# Reading a minibinder interface on a tetratricopeptide repeat protein

Our starting design was a minibinder of 87 residues that laid two helices, and the loop between them, against a tetratricopeptide repeat protein from Enterobacteriaceae.

The target sequence: MESFSVEHWLPQATAGDSQARFYLGKIFSCGLGVHQDYKLAIYWFQLAAEQGHDDAQFNLGWVYHLGLGGYKHVQKASEWYQKAALQGHAEAQFHLGRLYAFSDLRNDGLAVEWFLCAAKQGYSSAQFKLGWMYHLGMCVEQSDRQAFHWFIRA

The starting design: SPKEELFKFLDKARRIFHMFVDDSDDIVLIFIKVVHDFVQELNKKGIERPSKKLKYKFFDNVIDALKKKGVDTKGLEKKRDEFVESQ

Computed backbone of the complex, before any changes:
Amino acid sequence: MESFSVEHWLPQATAGDSQARFYLGKIFSCGLGVHQDYKLAIYWFQLAAEQGHDDAQFNLGWVYHLGLGGYKHVQKASEWYQKAALQGHAEAQFHLGRLYAFSDLRNDGLAVEWFLCAAKQGYSSAQFKLGWMYHLGMCVEQSDRQAFHWFIRA
Amino acid sequence: SPKEELFKFLDKARRIFHMFVDDSDDIVLIFIKVVHDFVQELNKKGIERPSKKLKYKFFDNVIDALKKKGVDTKGLEKKRDEFVESQ
């Protein structure tokens, strides 16, 4: 029996295991071995996310960010990303930075701070983004030295 | 497990995509559609560990769709080569 089947994880997820709930969320979001269903993915991600599961918090934020289970909800996306980001989840830190840089929630200072958090953890997408932000003077004062610093790390 | 490896591949592919592409909803949804089509192909064929050829095909589909939108894909193509060859 495969480790990523619904039949494998459903008993543990029903019993409250946050990791099993996260895996069910991933299975339904991708349609792996089942018909893809973002409403079921949100359901299982939400349960795991409320238990503090950081990958589930990130994925729930991602689904809300793009409106994949229905209406796009940027404020909910930022709230779930922030919970994951405060736990040190680098990809959530990166995407929260993107929300503050490029959405209706724009705040250049917070964007740079969250990108820096992800980049200092070695998250290459954030390091590359910071390189371009410094190169173009986007959200920060333009600096070729800072751009080079982050590009070589990416 | 093979499915954990697949999720890790898809997660890394998403991160590479975001290095080179703006936060435009239309463009991110292209990536998501290509992911869904790829997973459906794997499901239909019973493939658990996609080959390098299939991984290149996945990226080619993303790149082709981005090119139709006028996006410069040269950086993405180079990073694809580095990533897929490391698999």
């Amino acid at each position: 029996m495969e480790s990523f089947s619904v039949e494998h994880w459903l008993p543990q997820a029903t019993a409250g295991d946050s990791q099993a709930r996260f895996y069910l969320g991933k299975i339904f979001s991708c349609g792996l071995g089942v018909h893809q269903d973002y409403k079921l993915a949100i359901y299982w991600f939400q349960l795991a996310a409320e238990q503090g599961h950081d990958d589930a918090q990130f994925n729930l934020g991602w689904v809300y960010h793009l409106g994949l289970g229905g209406y796009k909800h940027v404020q909910k996306a930022s709230e779930w990303y922030q919970k994951a980001a405060l736990q040190g989840h680098a990809e959530a830190q990166f995407h929260l930075g993107r929300l503050y840089a490029f959405s209706d929630l724009r705040n250049d200072g917070l964007a740079v701070e969250w990108f820096l958090c992800a980049a200092k953890q070695g998250y290459s997408s954030a390091q590359f983004k910071l390189g371009w932000m410094y190169h173009l003077g986007m959200c920060v004062e333009q600096s070729d030295r800072q751009a080079f610093h982050w590009f070589i790390r990416a | 497990s093979p499915k954990e490896e697949l999720f890790k591949f898809l997660d890394k592919a998403r991160r590479i995509f975001h290095m080179f592409v703006d936060d435009s909803d239309d463009i991110v949804l292209i990536f998501i559609k290509v992911v869904h089509d790829f997973v459906q192909e794997l499901n239909k064929k019973g493939i658990e560990r996609p080959s390098k050829k299939l991984k290149y095909k996945f990226f080619d589909n993303v790149i082709d769709a981005l090119k139709k939108k006028g996006v410069d894909t040269k950086g993405l193509e180079k990073k694809r080569d580095e990533f897929v060859e490391s698999q």

The binder's first helix ran from the target's Phe4, past Lys26 and Trp62, to Ser125. The connecting loop lay by the target's Phe128 and Arg98, and the second helix came back across its Leu66 and Leu68 toward Leu32.

Every structure here, and every rise, fall or lack of change in binding, was estimated by computation rather than measured. Each mutant carried one substitution and was compared with the parent, meaning the best design up to that point. Only a mutant that improved on the parent replaced it.

## D25K

We begin on the binder's second helix, where Asp25 formed a salt bridge with the target's Lys72. With D25K, the binder's predicted hold on the target loosened drastically. The mutant could not be placed on the target with any certainty, so we have no new contacts to inspect. Presumably, facing one lysine with another had turned an attraction into a repulsion. Asp25 stayed.

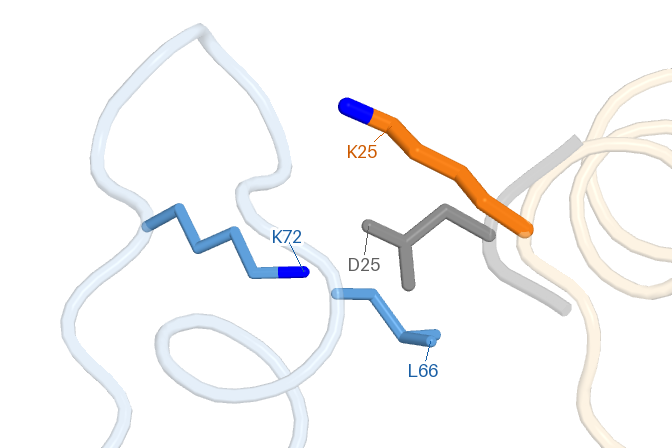
D25K beside the target's Leu66 and Lys72, with the old side chain in gray, the new one in orange and target residues in blue. Each close-up shows one of several predicted models, with close polar atoms joined by dashes; some don't hold up in repeat predictions, and the text doesn't count them.

## K3L

Lys3, early in the binder's first helix, paired with the target's Glu2 and leaned against its Phe4 and Leu32. The computed outcome for K3L, set against the parent, was a large gain. Leucine settled among the target's Phe4, Trp9 and Tyr23, and the binder's Leu6 also came into contact. That aromatic patch probably suited a nonpolar side chain better than a charged one, even at the price of a salt bridge. This mutant became the parent.

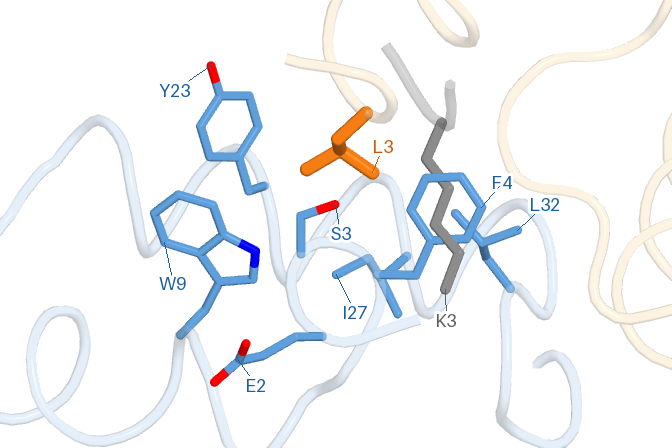
K3L among target residues including Glu2, Phe4, Trp9, Tyr23 and Leu32.

## H36N

In this parent, His36 on the second helix rested against the target's Gln36. When H36N was applied, predicted binding stayed about flat. Asparagine made a hydrogen bond to the same glutamine, so one modest contact seems to have stood in for another. His36 was kept.

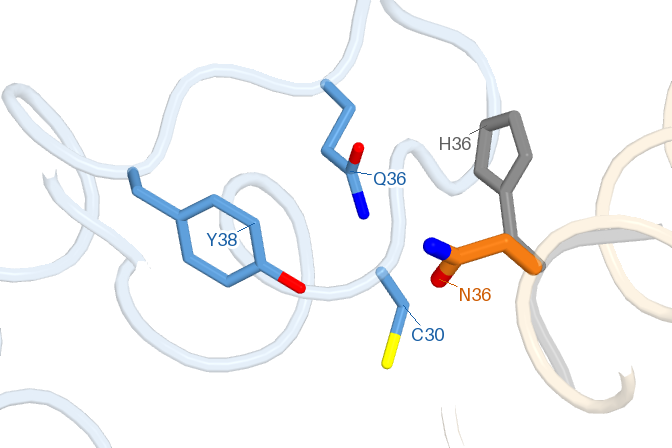
H36N with the target's Cys30, Gln36 and Tyr38.

## I47W

Ile47, in the loop after the binder's second helix, only grazed the target's Met1 and Phe4. So, I47W versus the parent: the two were predicted to bind about equally. Tryptophan did reach Phe4, but the binder's neighboring Glu48 lost its contacts with both of those target residues. The changes may have cancelled, and the substitution was left behind.

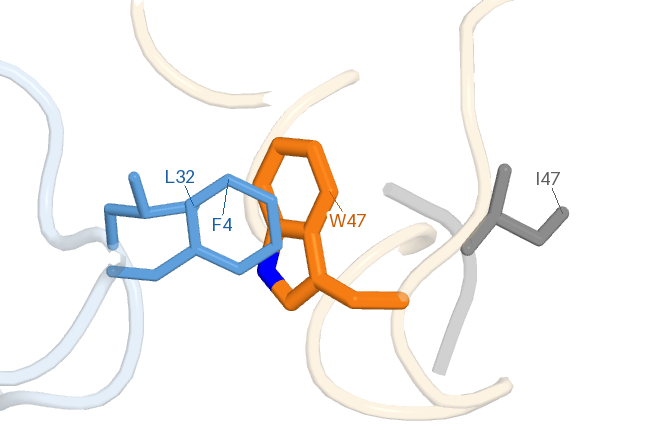
I47W near the target's Phe4 and Leu32.

## I32V

The binder's Ile32, midway along the second helix, lay against the target's Trp62 and Leu68. Versus the parent, I32V was predicted to bind better. Yet valine, shorter by one carbon, merely brushed the target's Tyr38, Trp62, Leu66 and Leu68. The contacts do not explain the gain, although isoleucine may have been a little crowded. Val32 joined Leu3 in the parent.

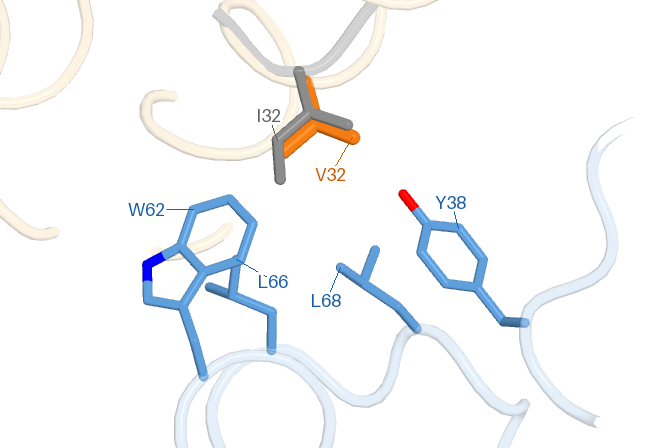
I32V with the target's Tyr38, Trp62, Leu66 and Leu68.

## D23Y

Now to the binder's connecting loop, where Asp23 made salt bridges with the target's Arg98 and Lys129 and touched its Phe102. For the binder carrying D23Y, modelled association was on par with the parent. Tyrosine lay against those same residues, with a backbone hydrogen bond to Arg98. Its broad ring may have made up for the lost charge pairing. The parent kept Asp23.

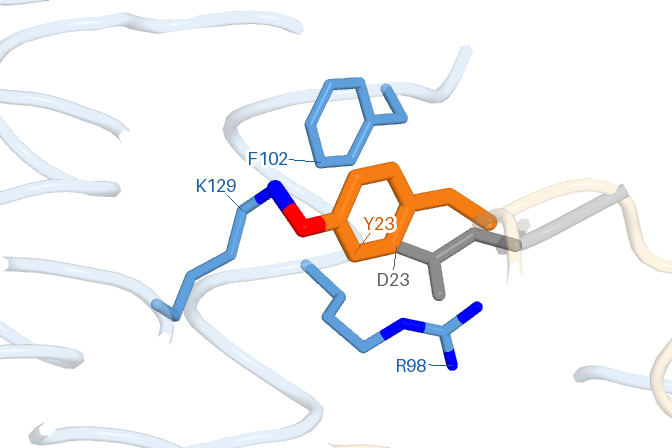
D23Y beside the target's Arg98, Phe102 and Lys129.

## F20M

In the same loop, the binder's Phe20 met the target's Phe128. With F20M, the predicted grip on the target weakened, so Phe20 stayed. Methionine still touched Phe128, which reminds us that keeping a contact need not preserve its quality. A flat, rigid ring probably matched that aromatic partner better than a flexible chain did.

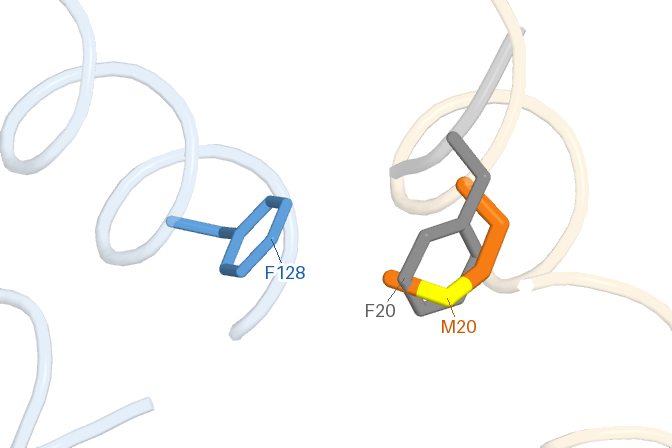
F20M next to the target's Phe128.

## R15E

Arg15, on the binder's first helix, lay along the target's Tyr123 and made a backbone hydrogen bond to its Ser125. The predicted result of R15E, relative to the parent, was a gain. Glutamate preserved both interactions and added hydrogen bonds to the side chain and backbone of the target's Ser124. That serine sat at the start of a helix, where exposed backbone amides often welcome a carboxylate, and this is the likely explanation. Glu15 was carried forward.

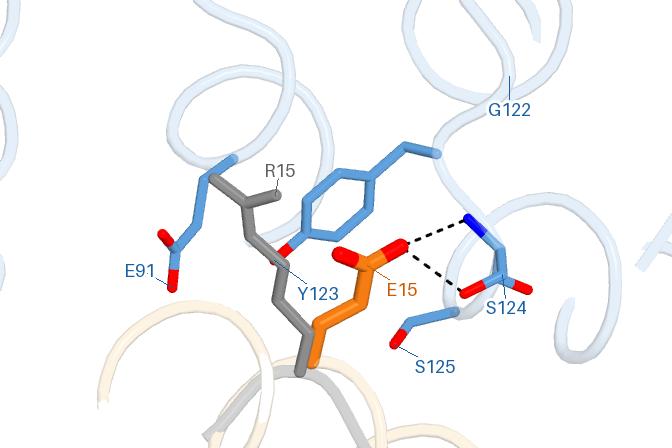
R15E with the target's Glu91, Gly122, Tyr123, Ser124 and Ser125.

## D23N

The binder's Asp23 now touched the target's Phe102 and formed a salt bridge with its Arg98. When D23N was introduced, computed binding held roughly level. Asparagine, similar in shape but uncharged, was left with a backbone hydrogen bond to Arg98. Together with the tyrosine mutant, this suggested that the charge here contributed little overall. The parent was unchanged.

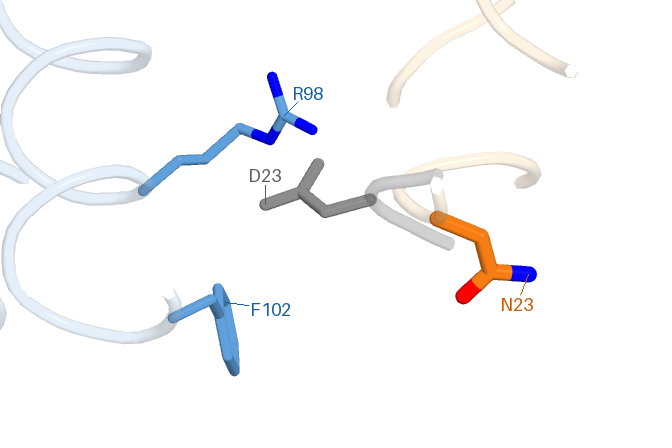
D23N beside the target's Arg98 and Phe102.

## F7D

Phe7, on the binder's first helix, covered the target's Lys26 and Leu32. So, F7D against the parent: the mutant was predicted to bind more weakly. Aspartate formed a salt bridge with Lys26, but the ring's packing was gone, and the binder's Pro2 and Leu6 lost nonpolar contacts too. The new charge pair apparently could not repay those losses, and Phe7 remained.

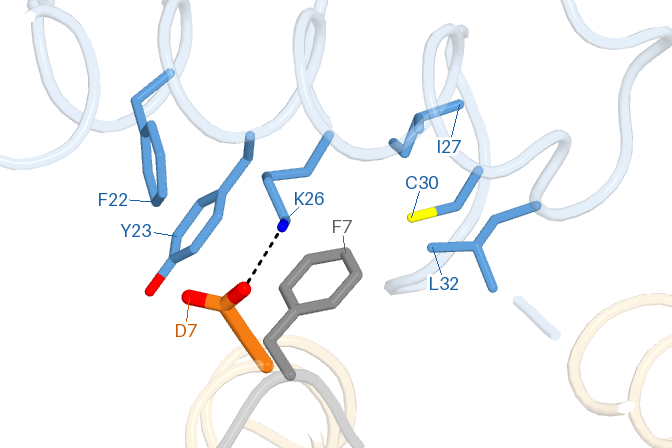
F7D among target residues including Tyr23, Lys26, Cys30 and Leu32.

## F7R

Again we start from the binder's Phe7, resting on the target's Lys26 and Leu32. Compared with the parent, F7R was predicted to bind about equally well. Arginine found different partners, lying against the target's Phe22 and pairing with its Asp55. A long side chain could evidently recover packing that the short aspartate could not, which may explain their different fates. Phe7 was retained.

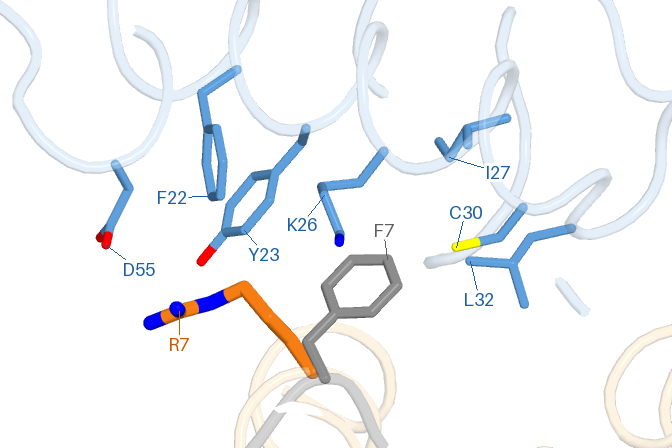
F7R among target residues including Phe22, Lys26, Leu32 and Asp55.

## V28D

Val28, on the binder's second helix, sat against the target's Trp62 and Leu66. For the binder carrying V28D, predicted association was favored over the parent. Aspartate kept both contacts and added a salt bridge to the target's Arg98, while the binder's His18 and Val32 gained contact with Trp62. This seemingly nonpolar site had a positive charge within reach, and pairing with it probably supplied the gain. Asp28 entered the parent.

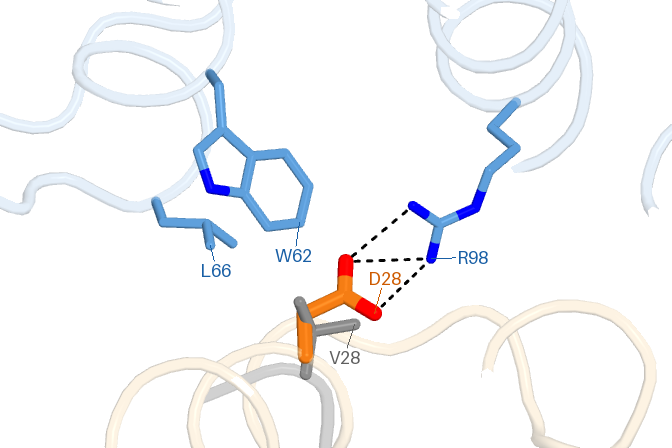
V28D with the target's Trp62, Leu66 and Arg98.

## S24N

Ser24, in the binder's connecting loop, had only glancing contact with the target's Arg98. With S24N, the modelled hold on the target was essentially unchanged. Asparagine stayed just as peripheral, presumably with no partner close enough to use its amide. Ser24 was kept.

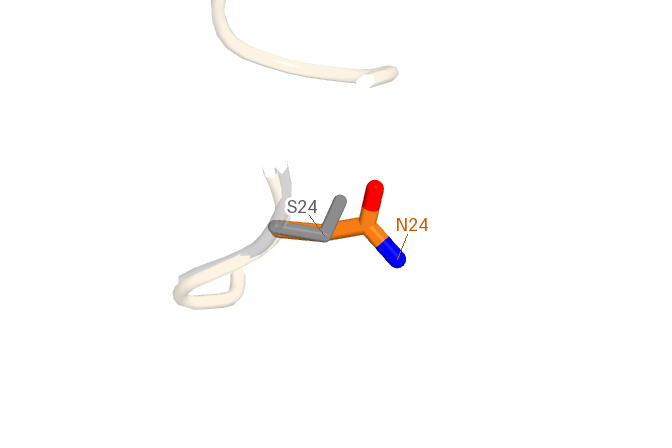
S24N, with no target residue near enough to be drawn.

## N43T

Late in the binder's second helix, Asn43 made hydrogen bonds to the backbone of the target's Gly31 and Gly33 and touched Leu32 between them. The computed outcome for N43T, measured against the parent, was a wash. Threonine kept a hydrogen bond to Gly33 and nestled against it, which appears to have been enough. The parent kept Asn43.

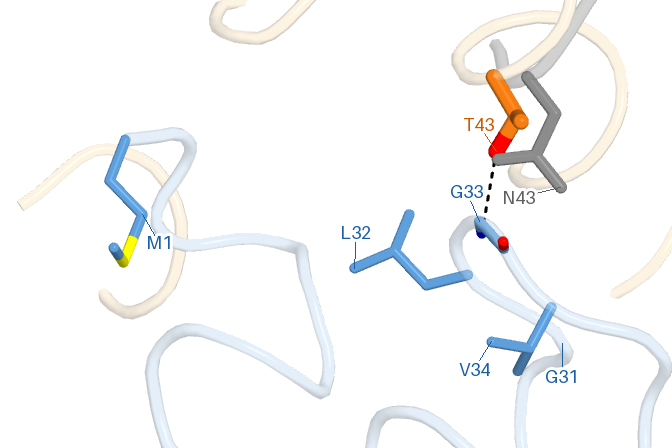
N43T by the target's Met1, Gly31, Leu32, Gly33 and Val34.

## S24K

We return to the binder's Ser24, at the fringe of the target's Arg98. When S24K was applied, predicted binding stayed about where it was. Lysine, too, scarcely reached the arginine, probably leaving the like charges too far apart to matter. It was not adopted, but notice the contrast with the binder's position 25 next door, where lysine had replaced a salt bridge partner.

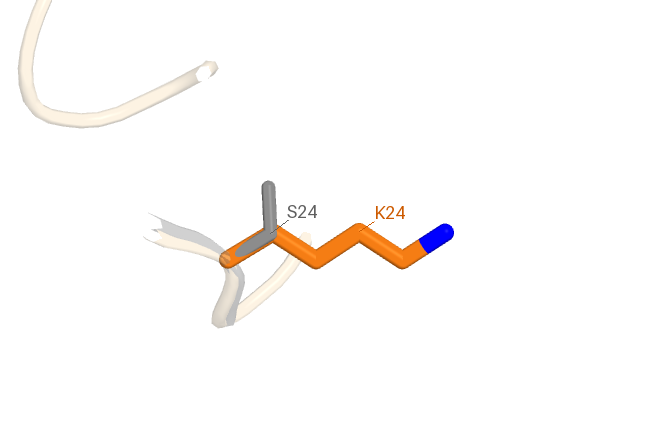
S24K, with no target residue within drawing distance.

## M19W

Met19, at the end of the binder's first helix, fitted among the target's Ser124, Ser125, Phe128 and Ala154, with a backbone hydrogen bond to Ser125. So, M19W versus the parent: the mutant's computed binding was weaker. Tryptophan made a hydrogen bond to Ser124 but lost Ser125, and the binder's Phe20 came away from Phe128. The bulky ring may have displaced a neighbor that we had already seen was sensitive. Met19 stayed.

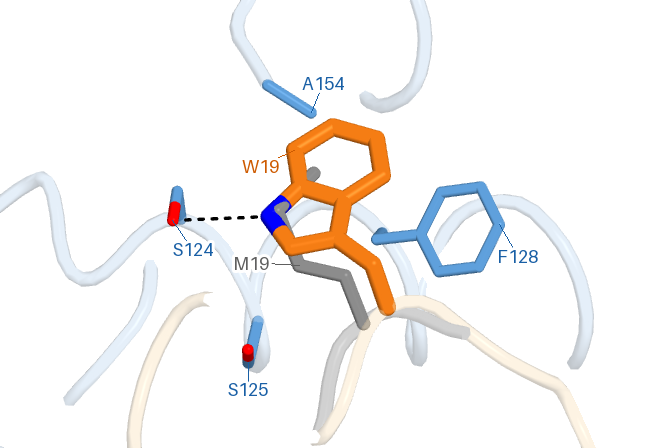
M19W with the target's Ser124, Ser125, Phe128 and Ala154.

## I47T

The binder's Ile47 was still only skimming the target's Phe4. Against the parent, I47T was predicted to bind about as well, and it was not taken forward. Threonine made the same faint contact. With a large aromatic and a small polar residue both tolerated, this loop position seemed to contribute little.

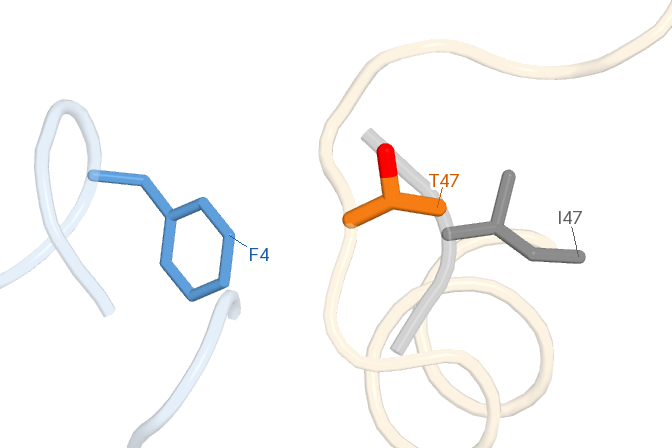
I47T near the target's Phe4.

## L3A

The binder's Leu3 was lodged against the target's Ser3, Phe4, Trp9 and Tyr23. For the binder carrying L3A, computed association was comparable to the parent's, so Leu3 remained. Alanine no longer reached Trp9 or Tyr23, but it kept the other contacts and added a backbone hydrogen bond to Ser3. The binder's Phe7 also picked up the target's Tyr23. The earlier gain at this position may therefore have owed more to removing lysine than to leucine's bulk.

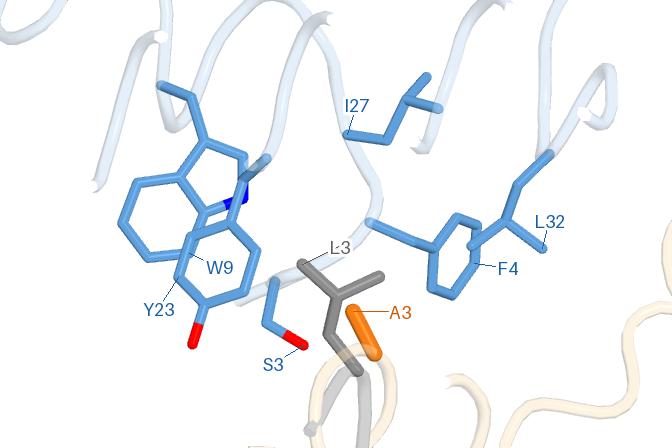
L3A among target residues including Ser3, Phe4, Trp9 and Tyr23.

## K3L/R15E/V28D/I32V and what the target wants

The best design of the series carried K3L/R15E/V28D/I32V. It was predicted to bind far better than the starting design, and its interface was modelled with confidence.

Its sequence: SPLEELFKFLDKAREIFHMFVDDSDDIDLIFVKVVHDFVQELNKKGIERPSKKLKYKFFDNVIDALKKKGVDTKGLEKKRDEFVESQ

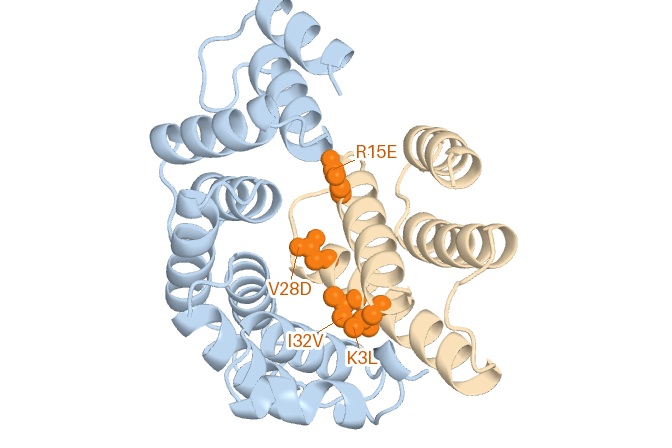
The whole complex, with the target in pale blue, the binder in pale orange and the K3L/R15E/V28D/I32V side chains as orange spheres.

So what should we take away? Along the binder's first helix, the predictions favored an uncharged, nonpolar residue at position 3, by the target's Phe4, with alanine serving about as well as leucine. At position 7 they favored a side chain large enough to pack, whether phenylalanine or arginine. Around the target's Phe128, they preferred the binder's flexible Met19 beside its aromatic Phe20.

They also favored acidic side chains that had a specific partner: the binder's Glu15 at the target's Ser124, Asp25 at its Lys72, and Asp28 at its Arg98. Over the target's Trp62 and Leu68, valine suited binder position 32 better than isoleucine. The binder's Arg14 and His18 also met Trp62, but were never varied. Binder positions 23, 24, 36, 43 and 47 tolerated the substitutions tried.

Above all, the predictions argued against lysine at binder positions 3 and 25. They also argued against a short acid at 7, tryptophan's bulk at 19, and giving up the ring at 20.